# Designing an antibody against a molybdopterin synthase sulfur carrier

The target is the sulfur carrier subunit of molybdopterin synthase from an unclassified member of candidate division NC10.

Target sequence: MGSLVRVRLFAPFDRLCGRRDVVAEFSGTPRLADVLLRLVEQHPALGGYILKRTGHGPVDFENYFLACVGETIVLPEDMIPDGTEVKLFVPHAGG

The site spans strand residues Arg8, Leu66, Cys68, Lys87 and Phe89, loops bearing Phe10, Tyr64 and Ile73, and the C-terminal tail from Pro91 to Gly95. The binder is an antibody Fv.

Starting design: VH: QVQLVQSGAEVKKPGASVKVSCKASGYTFLEHVIHWVRQAPGQRPEWMGWIFPDIGASKYSQKFQDRVNLTRDTSASTVFMELINLRFEDTAIYYCIRSGEGMPWGQGTLVTVSS VL: EIVLTQSPLSLPVTLGQPASISCRSSQDLLDNLGNTTLNWFQQRPGQSPRRLIYKASNRDSGVPDRFSGSGSGTDFTLRISRVEAEDIGVYYCMQDRQFPLTFGQGTRLEIK

H: and L: mark heavy- and light-chain residues, numbered sequentially along each chain, and target residues have no prefix. Every structure and effect here comes from a model's prediction, and none is measured. Each trial edits the reference, the best design so far, and is compared with it.

## The light-chain edge and CDR-H2

Trial 1 changes H:Lys59 to Glu, L:Asp31 to Val and L:Arg97 to Phe. The combination is predicted to be tolerated, with no clear gain, so the starting design remains the reference. Both light-chain positions give up their packing against Tyr64, and H:Glu59 loses the lysine's faint contact with Glu62. Meanwhile H:Trp50 reaches Ile73 and L:Asp96 engages Ala93, which may offset the losses.

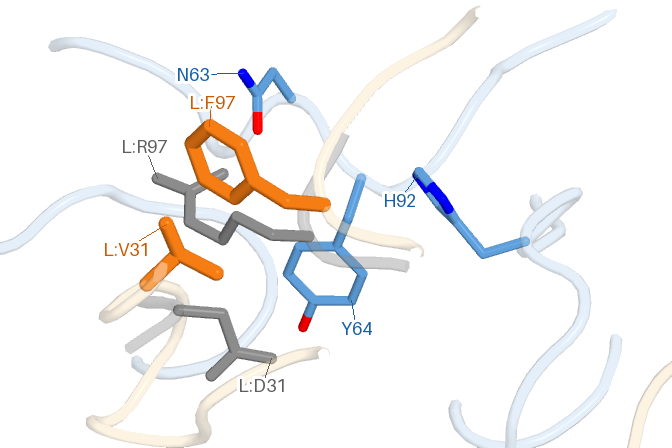
L:Arg97 to Phe and L:Asp31 to Val near Asn63, Tyr64 and His92, with old side chains in gray, new ones in orange and target residues in blue. In every panel, a dashed line is a polar contact in that particular model; the text follows the consensus of the predictions, so the two can differ.

Trial 2 changes H:Trp50 to Ser, H:Gly56 to Asp and L:Arg97 to Ser. The modelled interaction gets much weaker, and the variant has no reliable placement on the target. In the reference, H:Trp50 covers Leu66, Phe89 and Pro91, a hydrophobic surface too broad for serine. That is a plausible cause, although the edits also put an acid near Glu71 and remove the arginine resting on Tyr64.

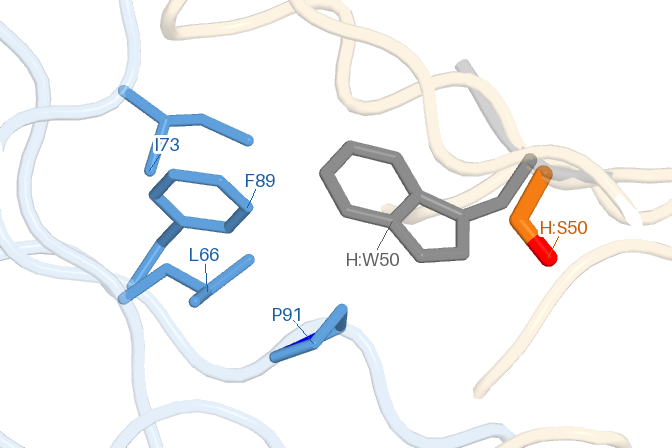
H:Trp50 to Ser, overlaid on the reference pose beside Leu66, Ile73, Phe89 and Pro91.

Trial 3 changes H:Thr28 to Asp, H:Ile55 to Val and H:Ala57 to Ile. This variant is predicted to bind more tightly and becomes the reference. H:Val55 keeps Cys68 and Lys87 but lets go of Phe10 and Phe89. Where alanine only grazed the target, H:Ile57 lies against Cys68, Glu71 and Ile73.

H:Asp28, like the threonine before it, makes no lasting contact, but nearby H:Glu31 now pairs with Arg8 and meets Phe10, at the price of approaching Asp14. A salt bridge from H:Arg72 to Glu71 is lost. Shifting hydrophobic bulk along CDR-H2 may improve the fit, though no edit is tested alone.

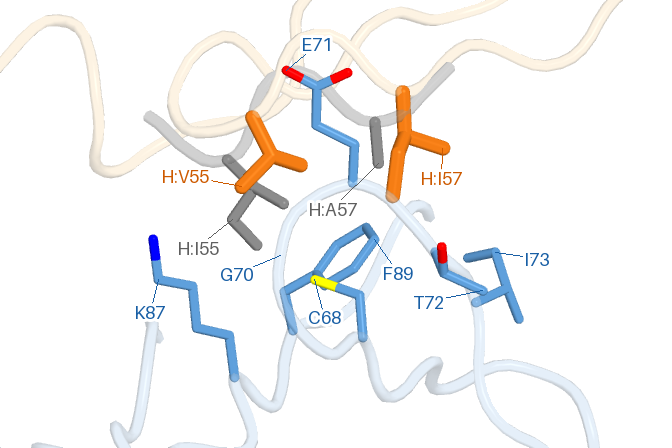
H:Ile55 to Val and H:Ala57 to Ile among Cys68, Glu71, Ile73, Lys87 and Phe89.

## The target's tail and the surface around Phe89

Trial 4 changes H:His35 to Trp and framework residue L:Tyr54 to Ser. The modelled interaction is essentially unchanged, and the reference stays. Tryptophan, which also has a ring NH, preserves the hydrogen bond to the Pro91 backbone and the contact with Ala93, and adds His92. L:Ser54 skims the end of the tail much as tyrosine did. L:Arg51 gains a hydrogen bond to the Gly94 backbone as L:Asp96 loses one, suggesting an even trade.

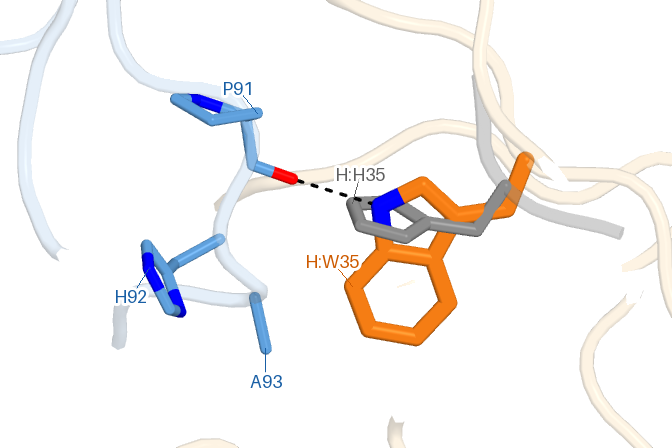
H:His35 to Trp beside Pro91, His92 and Ala93.

In trial 5, H:Phe52 goes to His, H:Asp54 to Glu and H:Val55 to Ile. The variant underperforms in silico. H:His52 still meets Phe10 and Phe89, but a smaller, polar ring may suit them less well. H:Glu54 forms a salt bridge with Arg8 in place of Lys87, while H:Glu31 loses Arg8 and Phe10 and pairs with Arg15. H:Ile55 regains Phe10 and Phe89, without a net benefit for the set.

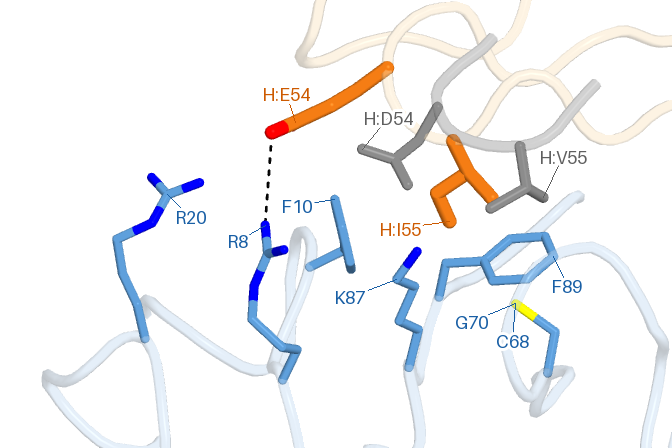
H:Val55 to Ile and H:Asp54 to Glu near Arg8, Phe10, Cys68, Lys87 and Phe89.

Trial 6 changes L:Asp31 to Ala, L:Asp96 to Ser and L:Phe99 to Met. Together they are predicted to be damaging. L:Asp96 lies along His92 and Ala93 and hydrogen-bonds to the backbone of Ala93 and Gly94, whereas the shorter serine only brushes His92. L:Met99 keeps His92 but loses Pro91, and position L:31 has no stable contact either way. A looser hold on the tail is the likely cost.

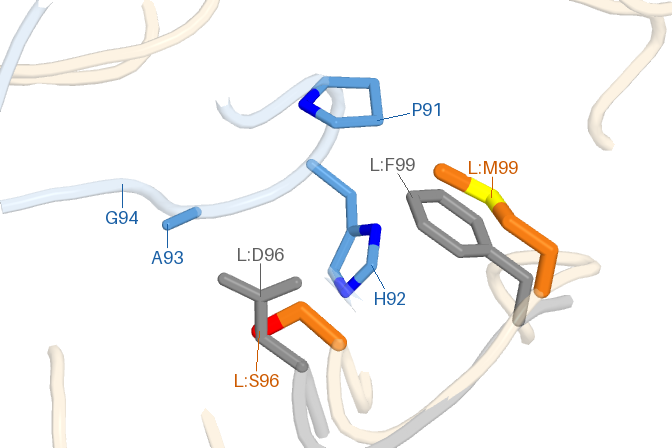
L:Asp96 to Ser and L:Phe99 to Met along Pro91, His92, Ala93 and Gly94.

Trial 7 changes H:Val33 to Tyr, H:Trp50 to Ile and H:Asp54 to Trp. Binding is predicted to be far weaker, and the model cannot settle on a pose. In the reference, H:Val33 and H:Trp50 share Phe89 and Pro91, while H:Asp54 pairs with Lys87. Tyrosine may crowd the first position, isoleucine may underfill the second, and tryptophan cannot form the salt bridge. Their separate costs are unknown.

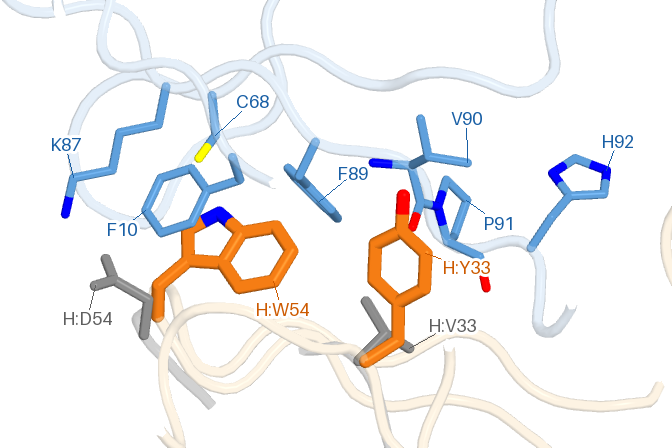
H:Val33 to Tyr and H:Asp54 to Trp, overlaid on the reference pose near Phe10, Lys87, Phe89 and Pro91.

Trial 8 changes H:Val33 to Leu, H:Phe52 to Tyr and H:Ile57 to Leu. These edits are predicted to be severely damaging, leaving no dependable pose. All are conservative, but they alter the residues covering Phe10, Phe89, Pro91, Cys68 and Ile73 at once. Leucine branches farther from the backbone than valine or isoleucine, and tyrosine adds a hydroxyl, so this surface may be sensitive to small changes in shape.

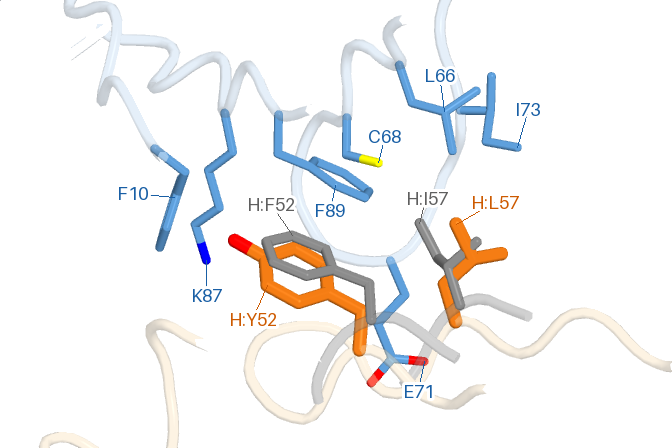
H:Ile57 to Leu and H:Phe52 to Tyr near Phe10, Cys68, Ile73 and Phe89.

Trial 9 changes H:Val55 to Ala, H:Ser99 to Tyr and L:Asp96 to Tyr. The modelled interaction gets weaker. Both tyrosines lie against His92 and Ala93, but the hydrogen bonds from L:Asp96 disappear, as does the backbone bond between H:Gly100 and Ala93. H:Ala55 also retains little of valine's contact with Cys68 and Lys87. As in trial 6, lost bonds to the tail backbone may matter, and added aromatic bulk does not seem to replace them.

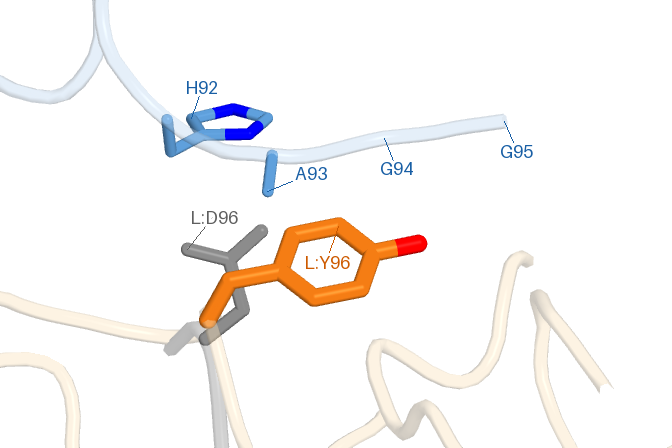
L:Asp96 to Tyr beside the tail from His92 to Gly95.

Trial 10 changes H:Val33 to Ile, L:Tyr54 to Asn and L:Leu101 to Tyr. The variant underperforms by a wide margin in silico. H:Ile33 keeps Phe89 and Pro91, and L:Asn54 loses only a marginal contact with Gly95. L:Tyr101, replacing a leucine that scarcely reached Ala93, rests on that residue and hydrogen-bonds to the Pro91 backbone. Elsewhere, H:Asp54 loses packing against Lys87 and L:Asp96 loses its bond to Ala93. Crowding is possible, but the contacts do not explain so large a drop.

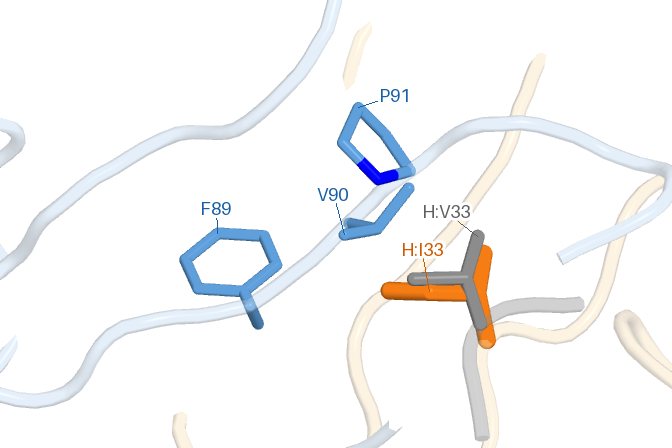
H:Val33 to Ile beside Phe89, Val90 and Pro91.

## The CDR-H2 tip and the surrounding loops

Trial 11 changes H:Val55 to Thr and L:Leu101 to Met. The pair is predicted to be tolerated but does not displace the reference. Threonine resembles valine in shape, though it is more polar and touches Cys68 and Lys87 only lightly. The flexible methionine makes fuller contact with Ala93 than leucine did. Both edits may be neutral, or their effects may cancel.

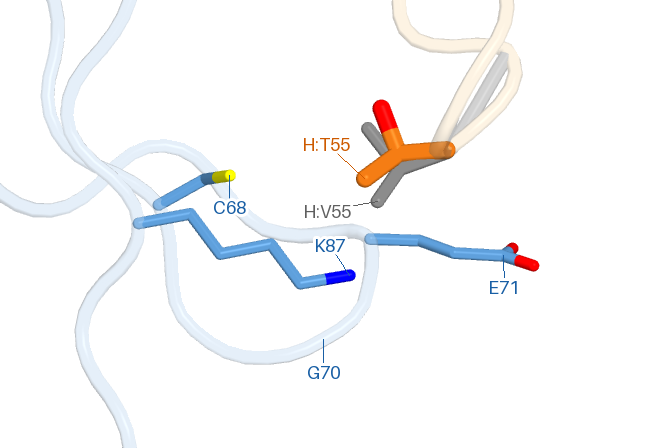
H:Val55 to Thr near Cys68, Gly70, Glu71 and Lys87.

Trial 12 changes H:Phe52 to His and H:Val55 to Ile. The result is predicted to bind more weakly. This repeats trial 5 with H:Asp54 intact, so the glutamate is not needed for a loss. Histidine again keeps Phe10 and Phe89, and isoleucine again reaches both, but H:Glu31 slips from Phe10 and H:Val33 from Pro91. Either the polar ring or the extra bulk could be unsettling their neighbours.

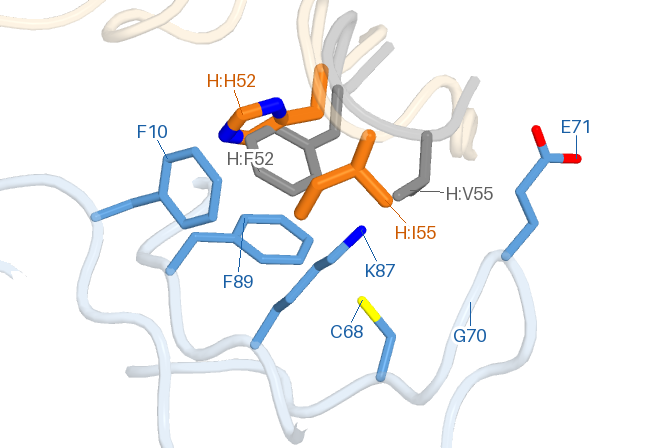
H:Val55 to Ile and H:Phe52 to His near Phe10, Cys68, Lys87 and Phe89.

Trial 13 changes L:Thr36 to Ser and L:Thr37 to Val in CDR-L1. The pair is predicted to be advantageous and is carried into the new reference. Neither position holds a contact with the target before or after, and nearby L:Asn32 loses its packing against Glu62. The contacts leave the gain unexplained, though an indirect effect on the loop's shape is possible.

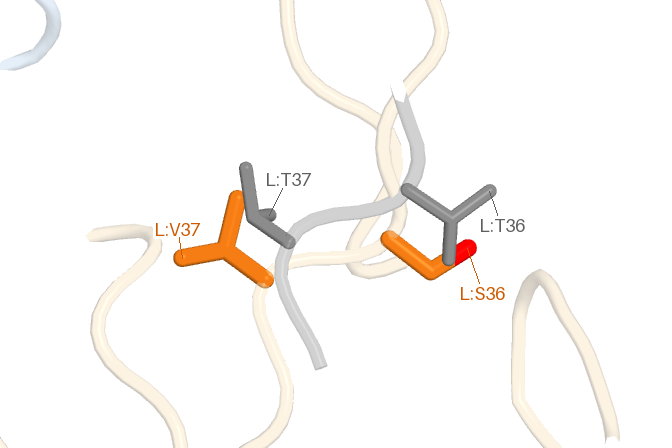
L:Thr36 to Ser and L:Thr37 to Val, with no target residue near enough to draw.

Trial 14 changes H:Asp54 to Gly and H:Gly100 to Val. The modelled interaction weakens sharply. Glycine gives up the aspartate's packing against Phe10 and its salt bridge with Lys87, a likely source of the loss. H:Val100 keeps the backbone hydrogen bond to Ala93, although a branched side chain in place of glycine could strain CDR-H3.

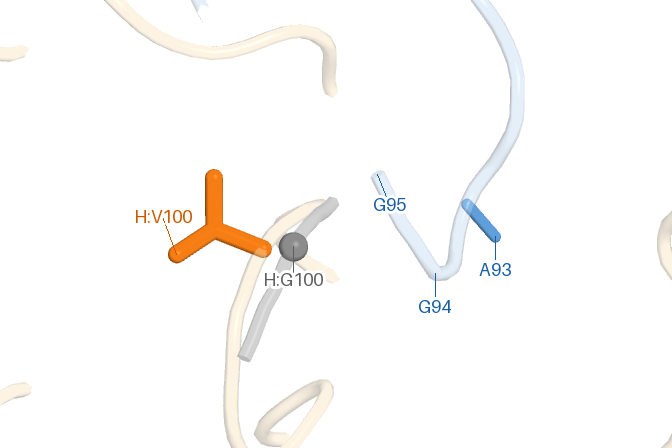
H:Gly100 to Val beside Ala93, Gly94 and Gly95.

Trial 15 changes H:Trp50 to Ser, H:Asp54 to Asn and H:Lys59 to Arg. Much weaker binding is predicted, with no trustworthy pose. Arginine could in principle keep the lysine's salt bridge with Glu62, but asparagine lacks the charge to pair with Lys87. Serine removes the large ring over Leu66, Phe89 and Pro91, and every variant lacking H:Trp50 has lost its pose.

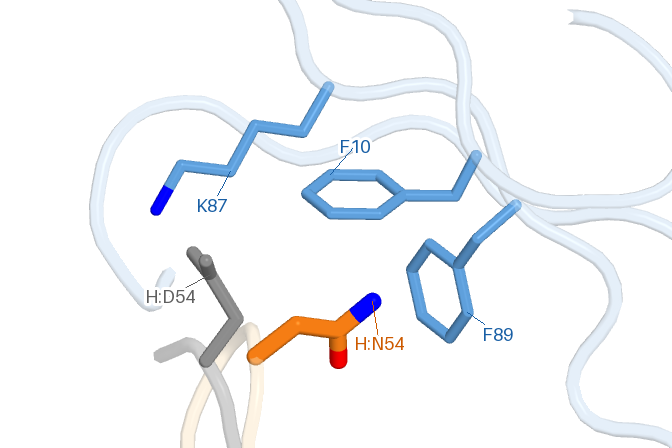
H:Asp54 to Asn near Phe10, Lys87 and Phe89.

## The interface as a whole

The best design comes from trial 13. It carries H:Thr28 to Asp, H:Ile55 to Val, H:Ala57 to Ile, L:Thr36 to Ser and L:Thr37 to Val. It far outperforms the starting design in silico, and its interface is predicted with confidence.

Final design: VH: QVQLVQSGAEVKKPGASVKVSCKASGYDFLEHVIHWVRQAPGQRPEWMGWIFPDVGISKYSQKFQDRVNLTRDTSASTVFMELINLRFEDTAIYYCIRSGEGMPWGQGTLVTVSS VL: EIVLTQSPLSLPVTLGQPASISCRSSQDLLDNLGNSVLNWFQQRPGQSPRRLIYKASNRDSGVPDRFSGSGSGTDFTLRISRVEAEDIGVYYCMQDRQFPLTFGQGTRLEIK

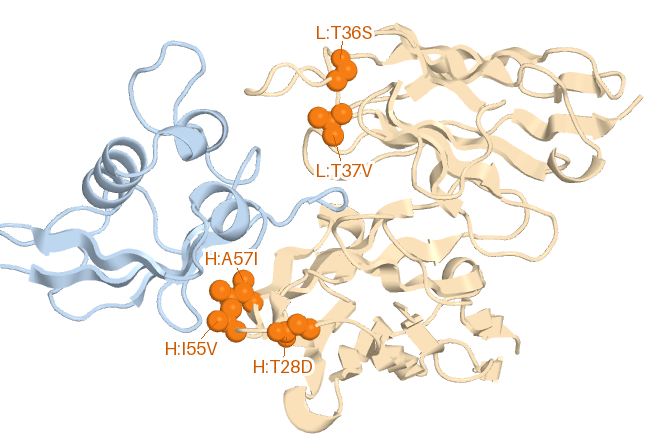
The final complex, with the target in pale blue, the binder in pale orange and side chains that differ from the start as orange spheres.

The predictions favor a closely fitted hydrophobic cover for Phe10, Leu66, Phe89 and Pro91, supplied by H:Trp50, H:Phe52 and the compact H:Val33. Next to it, they favor a small branched residue at H:55 and isoleucine at H:57, over Cys68 and Ile73. Acids border this patch, with H:Asp54 facing Lys87 and H:Glu31 facing Arg8 and Arg20.

The tail appears to want hydrogen bonds to its backbone, provided by L:Asp96, H:Gly100 and histidine or tryptophan at H:35, with L:Phe99 against Pro91 and His92. In CDR-L1, L:Asn32 bonds to the backbone of Gly48, Leu51 and Arg53, and the model prefers L:Ser36 with L:Val37 away from the contact surface.

The predictions argue against shrinking H:Trp50, enlarging H:Val33, adding polarity at H:Phe52, or replacing H:Asp54 or L:Asp96. Each warning rests on edits made in combination, so it marks a recurring pattern and leaves the cost of any single edit uncertain.